# Fitting a nanobody to a DUF1937 family protein

This site on a DUF1937 family protein from Paracoccaceae posed a mixed chemical problem. Tryptophans and leucines offered greasy surface for packing, but among them lay charged side chains and backbone groups that needed polar partners if buried.

Target: PERVAKHAAGLVYVSAPYLEKVQIRGAWRFERSVGCSTEASRERLRLAACGVTTVCPAVDMAEMAHARAALHREDEAPDPLDAAYWRAWSNPLLSAARLIAVPAIPGWDSCALVWRDLRFALTYNLPVHVYGGLE

Starting nanobody: QVQLQESGGGLVQPGGSLRLSCAASGFTIRLNMLRWYRQAPGEEREFVAFIIGNGGSTNYADSVKGRFTISRDNGKNTLYLQMNSLKPEDTAVYFCVASFGPTTRSWGQGTQVTVSS

In silico complex, binder last:
């Protein structure tokens, strides 16, 4: 987190795994979604303690999926596992980012949405920091 | 065609130094994640270090932190691993690895490093 704080000069986009971790045999699992959101939120809290303002699509997606399940609005909301939808939904946040922070949550380098974010950063020369967990 | 070729391995005494190189062709190293892995006889491949991003964000396995330095020369399209204060437990085949996506990776052939008196 301190390394990110030294290089942060604006909005930090936290790229955390979600889709691959929140399903069993293609079925979305509420308890896994809560776990994913909690893991990402803990890393966001560490950044906040260093004065870093973040957005984290994995947390936002989890909250919307939880609301969908709680309100029984499955026909009015996107499938929590719809990768194409979430890629499109998160594009404005990614475009506004000044730095991509990747917490080293297990599975980070095997997650398609994390790699979408990394590819964007590498293509447009946006700073990327992978932090935590690896020490 | 993607290719990675390691060089610079050899026999060295404990406390010595080596610099490994990995010449890349068929892709641009600046635009991808580059890693070093190693494999000792009878062991699974072990992560050593990676580098990603324009600013060269780096990370190391605890066992090599402070002794090894990963770097790259984007102009020569070459990845490096500077290994200092070598120990017998660093003896392994060292592999250069490029990652292009969550499941898409290319491996080099490996170069042997032996630390022995």
């Amino acid at each position: 987190p301190e390394r990110v704080a030294k290089h942060a000069a604006g909005l930090v986009y936290v790229s955390a795994p979600y889709l691959e971790k929140v399903q069993i045999r293609g079925a979305w699992r509420f308890e896994r979604s809560v776990g994913c959101s909690t893991e990402a939120s803990r890393e966001r809290l560490r950044l906040a303690a260093c004065g870093v303002t973040t957005v984290c699509p994995a947390v936002d997606m989890a909250e919307m999926a939880h609301a969908r399940a709680a309100l029984h609005r499955e026909d009015e909301a996107p499938d929590p596992l719809d990768a194409a939808y979430w890629r499109a939904w998160s594009n404005p946040l990614l475009s506004a980012a000044r730095l991509i922070a990747v917490p080293a949550i297990p599975g980070w380098d095997s997650c398609a949405l994390v790699w979408r974010d990394l590819r964007f950063a590498l293509t447009y020369n946006l700073p990327v920091h992978v932090y935590g967990g690896l020490e | 065609q993607v290719q990675l070729q390691e060089s610079g391995g050899g026999l060295v005494q404990p406390g010595g130094s080596l610099r490994l190189s990995c010449a890349a062709s068929g892709f641009t190293i600046r635009l991808n994640m580059l890693r070093w892995y190693r494999q000792a006889p009878g062991e699974e491949r072990e992560f050593v270090a990676f580098i990603i991003g324009n600013g060269g964000s780096t990370n190391y396995a605890d066992s090599v932190k402070g002794r090894f330095t990963i770097s790259r020369d984007n102009g020569k399209n070459t990845l490096y691993l500077q290994m200092n204060s070598l120990k017998p437990e660093d003896t392994a085949v060292y592999f250069c690895v490029a990652s292009f996506g969550p499941t898409t990776r290319s491996w080099g052939q490996g170069t042997q490093v032996t630390v022995s008196s």

All structures and binding effects here were computed, and none were measured. Numbering runs sequentially along each chain rather than following an antibody scheme. Every substitution was made in the binder.

## Trial 1: glycine in place of Ser57, serine in place of Gly101

Ser57 in CDR2 grazed the target's Val128–Val130 strand, and Gly101 in CDR3 grazed its Trp115. Predicted affinity after these substitutions was reduced. Gly57 made a backbone hydrogen bond with target Val128, while Ser101 touched only lightly and binder Asn54 lost its packing on target Asn125. Neither substitution could be blamed individually.

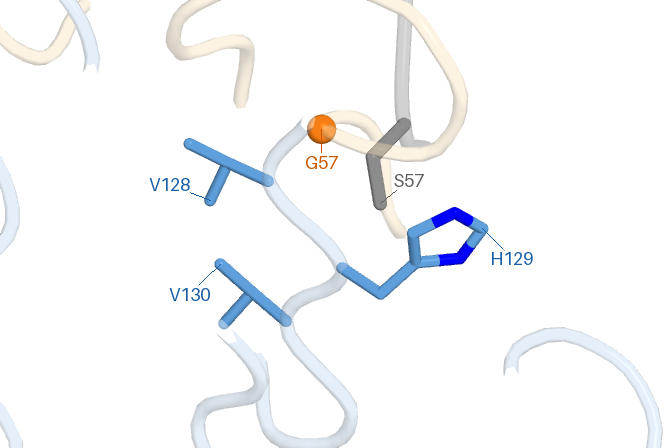
Glycine in place of Ser57 beside Val128, His129 and Val130, with the old side chain gray, the new orange and the target blue. In every panel, a dashed line is a polar contact in that particular model; some don't hold up in repeat predictions, and the text doesn't count them.

## Trial 2: tryptophan in place of Phe50

Phe50 in CDR2 packed against target Trp108 and Val130. Once tryptophan was in the sequence, computed affinity was lower. No reliable binding geometry emerged, perhaps because the larger ring did not fit.

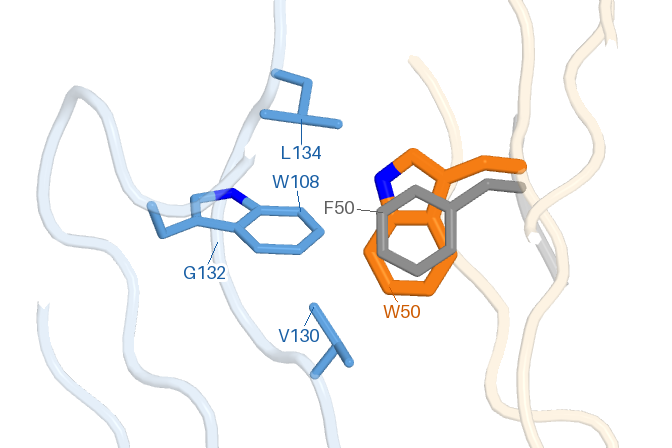
Tryptophan in place of Phe50, with target Trp108, Val130 and Leu134.

## Trial 3: serine in place of Gly53, tyrosine in place of Phe100, lysine in place of Gly101

Gly53 in CDR2 brushed target Leu122. In CDR3, Phe100's backbone hydrogen-bonded to target Arg119, and Gly101 lay by Trp115. The variant was predicted to bind far less tightly than the running best. Its placement was uncertain, though lysine near the target's arginine could have added repulsion.

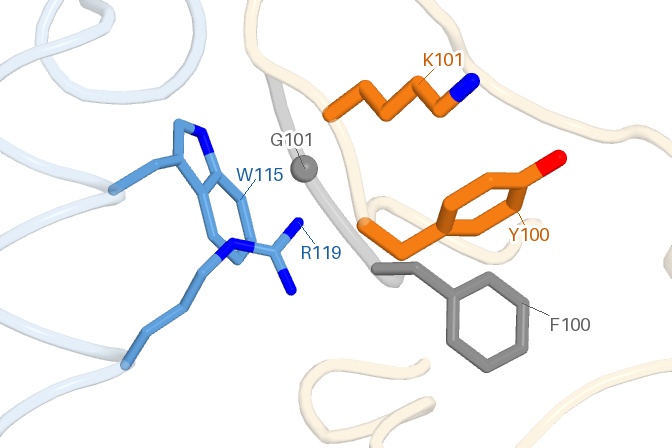
Tyrosine in place of Phe100 and lysine in place of Gly101, with target Trp115 and Arg119.

## Trial 4: aspartate in place of Arg30, threonine in place of Gly101

Arg30 in CDR1 lightly touched target Leu122 and Asn125, as Gly101 did Trp115. The pair was a large loss for predicted binding. Without a dependable model, charge reversal and crowding in CDR3 both remained possible causes.

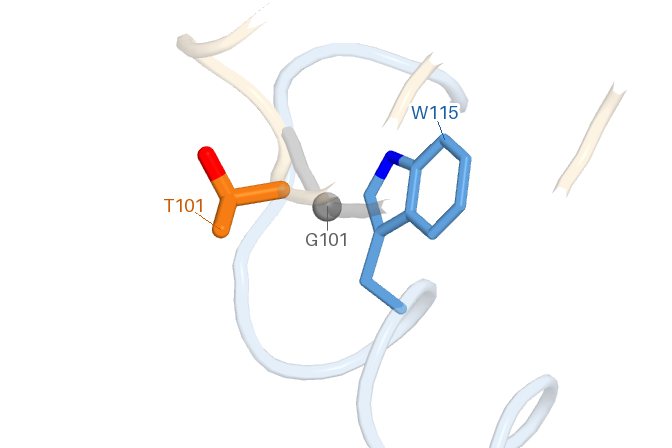
Threonine in place of Gly101, with target Trp115.

## Trial 5: tyrosine in place of Asn32, leucine in place of Ile52

Asn32 in CDR1 hydrogen-bonded to target Arg119, and Ile52 in CDR2 packed on the helical Leu118 and Leu122. The change hurt modelled binding badly. No convincing complex formed. Extra bulk or altered branching may have spoiled the fit against the helix.

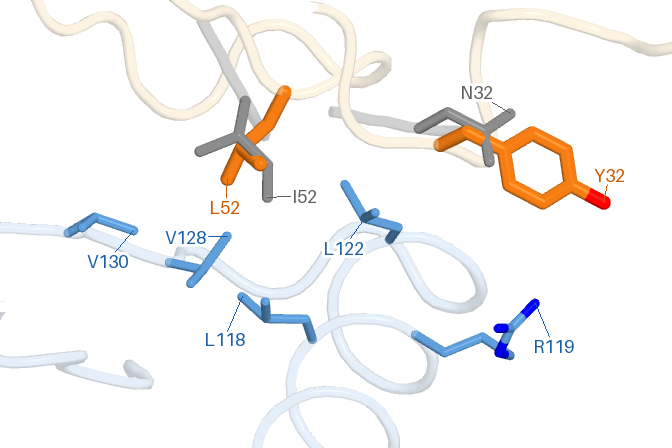
Leucine in place of Ile52 and tyrosine in place of Asn32, with target Leu118, Arg119 and Leu122.

## Trial 6: glycine in place of Asn32, tyrosine in place of Gly55

Asn32 still bonded to target Arg119, while Gly55 in CDR2 had no consistent contact. Predicted affinity improved, and this became the running best. Tyr55 packed along the target's Asn125–Pro127 loop and hydrogen-bonded to Asn125's backbone, whereas Gly32 made no lasting contact. The newly covered surface plausibly outweighed the lost bonds to Arg119, although neither substitution was tested alone.

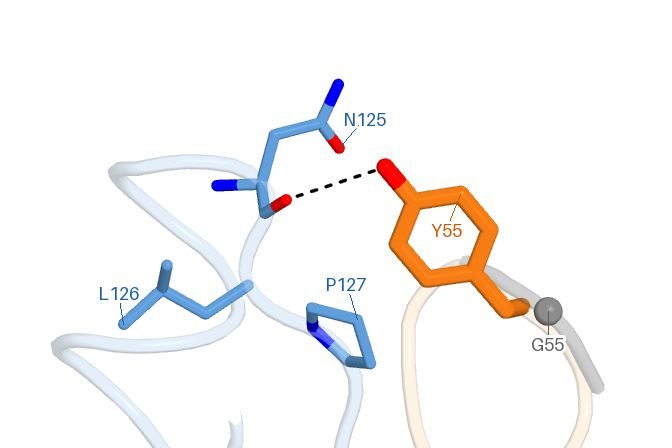
Tyrosine in place of Gly55, with target Asn125, Leu126 and Pro127.

## Trial 7: glycine in place of Ser57, glutamine in place of Thr58

In CDR2, Ser57 now hydrogen-bonded to the backbone of target Val128, and Thr58's backbone to target Arg3. With both substitutions, expected affinity was higher, and they were carried forward. Gln58 kept the backbone bond and Gly57 touched only lightly, but binder Leu31 gained packing on target Leu122, and Ile52 on Leu122 and Val128. The loop may have settled closer. Gly57 had also appeared in trial 1, so context seemed to matter.

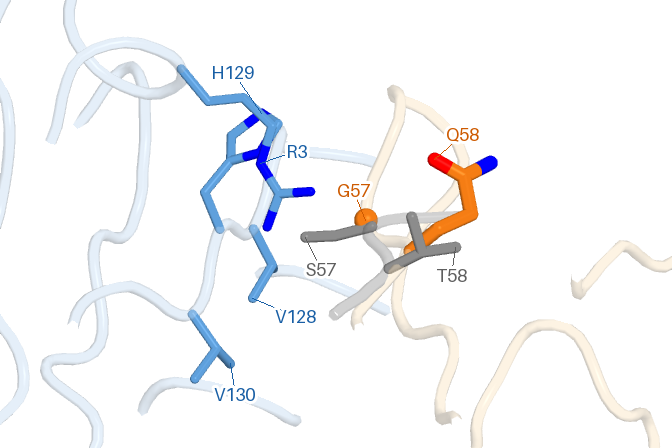
Glycine in place of Ser57 and glutamine in place of Thr58, with target Arg3 and Val128.

## Trial 8: valine in place of Gly32, phenylalanine in place of Asn59

Gly32 skimmed target Leu122, while Asn59 in CDR2 hydrogen-bonded to target Arg3 and packed on Leu134. This variant bound far less tightly than the running best in the prediction. Val32 added little, and Phe59 packed on target Val130 and Tyr131 but could not replace the hydrogen bond. Binder Phe50 and Tyr55 also lost contacts, suggesting a displaced CDR2.

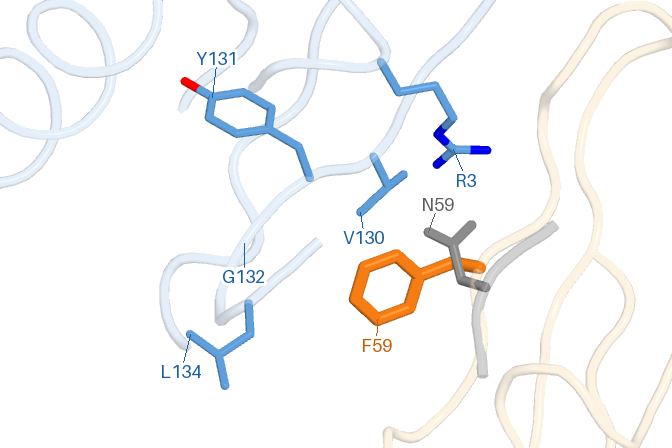
Phenylalanine in place of Asn59, with target Arg3, Val130, Tyr131 and Leu134.

## Trial 9: tyrosine in place of Arg35, glutamine in place of Gly53, serine in place of Gly56

Arg35 in CDR1 formed a salt bridge with target Asp109. Gly53 brushed target Leu122, and Gly56's backbone bonded to Arg3. The set was roughly binding-neutral in the calculation and was not kept. Tyr35 hydrogen-bonded to Asp109, and Gln53 and Ser56 to the target backbone around Val128. Lost bonds to target Asn125 and packing on Leu118 may have cancelled those additions.

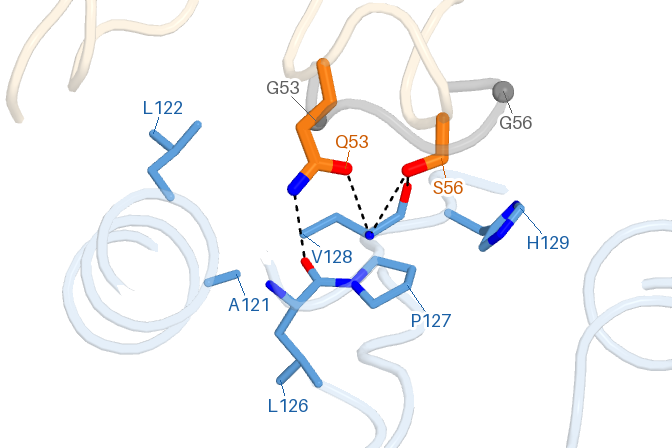
Glutamine in place of Gly53 and serine in place of Gly56, with target Leu126, Val128 and His129.

## Trial 10: histidine in place of Arg30, tryptophan in place of Phe50, tyrosine in place of Arg105

Arg30 bonded to target Leu122's backbone, Phe50 packed on Trp108, Val130 and Leu134, and Arg105 in CDR3 paired with Asp109. The change hurt predicted binding severely. Both arginine interactions vanished, and Trp50 retained only target Val130, consistent with the poor fit inferred in trial 2.

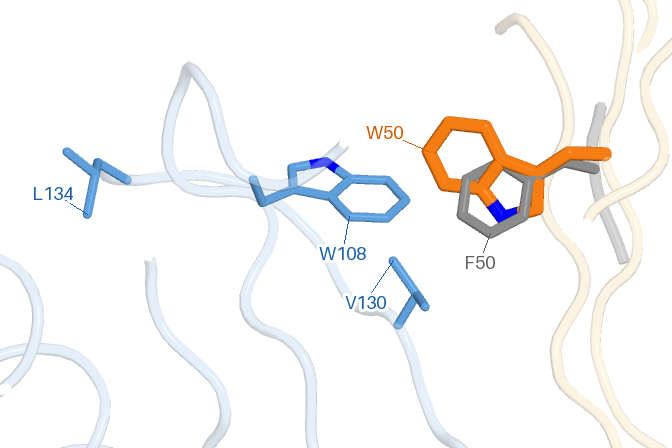
Tryptophan in place of Phe50, with target Trp108, Val130 and Leu134.

## Trial 11: aspartate in place of Gly32, tyrosine in place of Phe100

Gly32 lay beside target Leu122, and Phe100's backbone bonded to Arg119. Computed affinity was sharply reduced, with no trustworthy arrangement. Charge beside a leucine may have been costly, but the added hydroxyl could also have contributed.

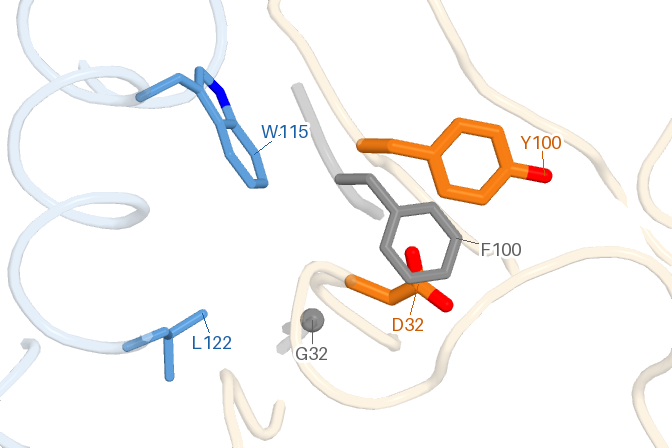
Tyrosine in place of Phe100 and aspartate in place of Gly32, with target Trp115 and Leu122.

## Trial 12: serine in place of Arg30, threonine in place of Gln58, serine in place of Gly101

Arg30 bonded to target Leu122's backbone and Gln58's backbone to Arg3, while Gly101 grazed Asp109, Trp115 and Arg119. With these in the sequence, predicted affinity was lower. Thr58 and Ser101 preserved the old contacts, but Ser30 lost the hydrogen bond, probably for lack of reach.

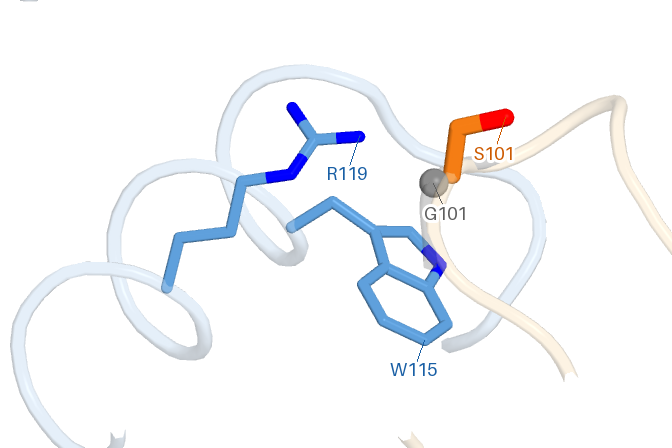
Serine in place of Gly101, with target Trp115 and Arg119.

## Trial 13: isoleucine in place of Met33

Met33 in CDR1 packed against target Trp108 and Trp115. The variant was modelled to bind more tightly than the running best and replaced it. Ile33 touched the same two rings, and its stiffer, branched side chain may have given up less freedom on binding.

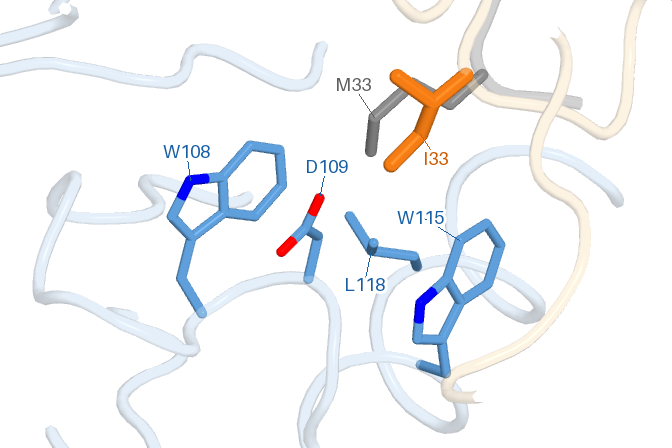
Isoleucine in place of Met33, with target Trp108 and Trp115.

## Trial 14: leucine in place of Ile29, asparagine in place of Leu34, threonine in place of Gln58

Ile29 and Leu34 in CDR1 had no regular target contact, and Gln58's backbone bonded to target Arg3. The trio was a gain for predicted binding and was kept. Leu29 and Asn34 stayed off the target, and Thr58 held the same bond. Binder Asn59 gained a hydrogen bond to target Val130's backbone while Tyr55 and Gly56 lost bonds, so the contacts did not explain the gain.

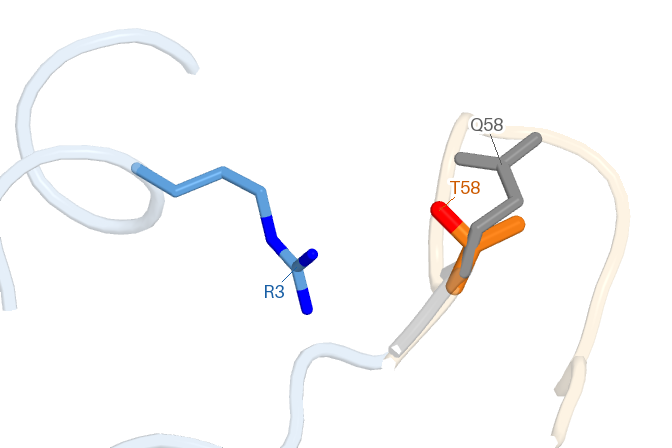
Threonine in place of Gln58, with target Arg3.

## Trial 15: lysine in place of Pro102

Pro102 in CDR3 packed on target Ser110 and Trp115. This change greatly hurt expected binding, and no credible complex remained. Proline probably supplied both loop rigidity and a compact nonpolar face, which lysine lacked.

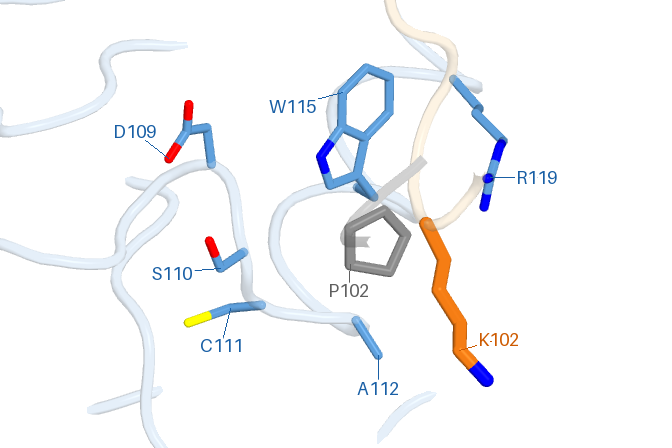
Lysine in place of Pro102, laid onto the earlier design's pose, with target Ser110, Trp115 and Arg119.

## Trial 16: asparagine in place of Arg35, valine in place of Phe100

Arg35 paired with target Asp109, and Phe100's backbone bonded to Arg119. Predicted affinity was essentially unchanged, so the running best stayed. Asn35 lost the salt bridge, while Val100 kept the backbone bond. Apparently neither original side chain was indispensable, perhaps because binder Arg105 still served Asp109.

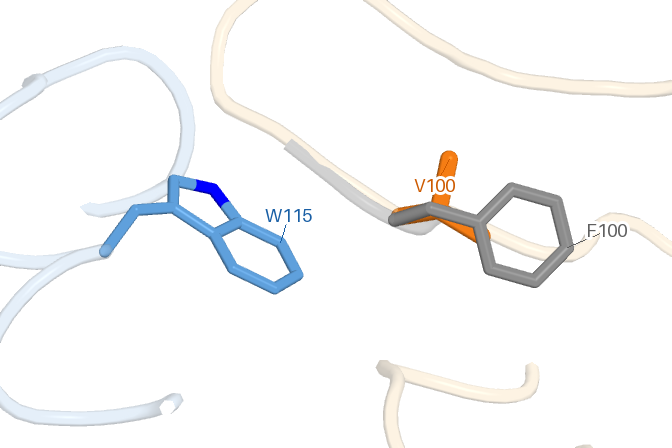
Valine in place of Phe100, with target Trp115.

## What this target wants from a binder

The best design came from trial 14 and was predicted to bind far better than the start, with a confidently modelled interface. It carried Leu29, Gly32, Ile33, Asn34, Tyr55 and Gly57, with Thr58 restored.

Final nanobody: QVQLQESGGGLVQPGGSLRLSCAASGFTLRLGINRWYRQAPGEEREFVAFIIGNYGGTNYADSVKGRFTISRDNGKNTLYLQMNSLKPEDTAVYFCVASFGPTTRSWGQGTQVTVSS

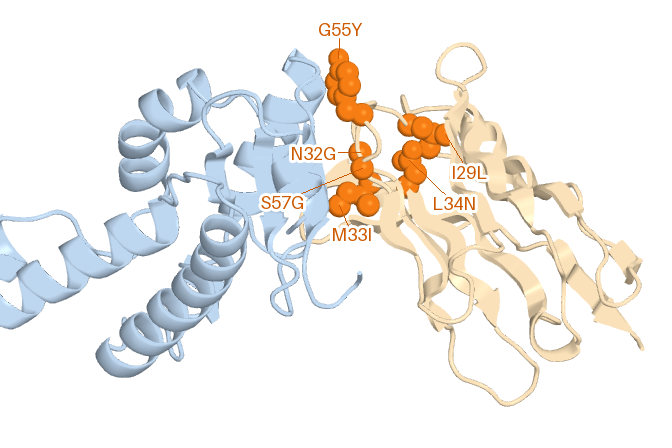
The final complex, with the target pale blue, the binder pale orange and side chains that differ from the start as orange spheres.

The predictions favored a closely fitted nonpolar core: binder Ile33 and Pro102 against target Trp115, Phe50 and Ile52 across Trp108 and nearby aliphatic residues, and Tyr55 on the Asn125–Pro127 loop. Around it, they favored hydrogen bonds from binder Arg30 to target Leu122's backbone and from Asn59 to Arg3 and Val130, with Arg105 facing Asp109. Binder positions 35, 58 and 100 allowed some variety.

They disfavored tryptophan at binder position 50 and lysine at 102. Variants that replaced Arg30, enlarged Gly32 or Gly101, or carried Phe59 or Tyr100 also consistently fared worse, though those substitutions were only tested in combinations.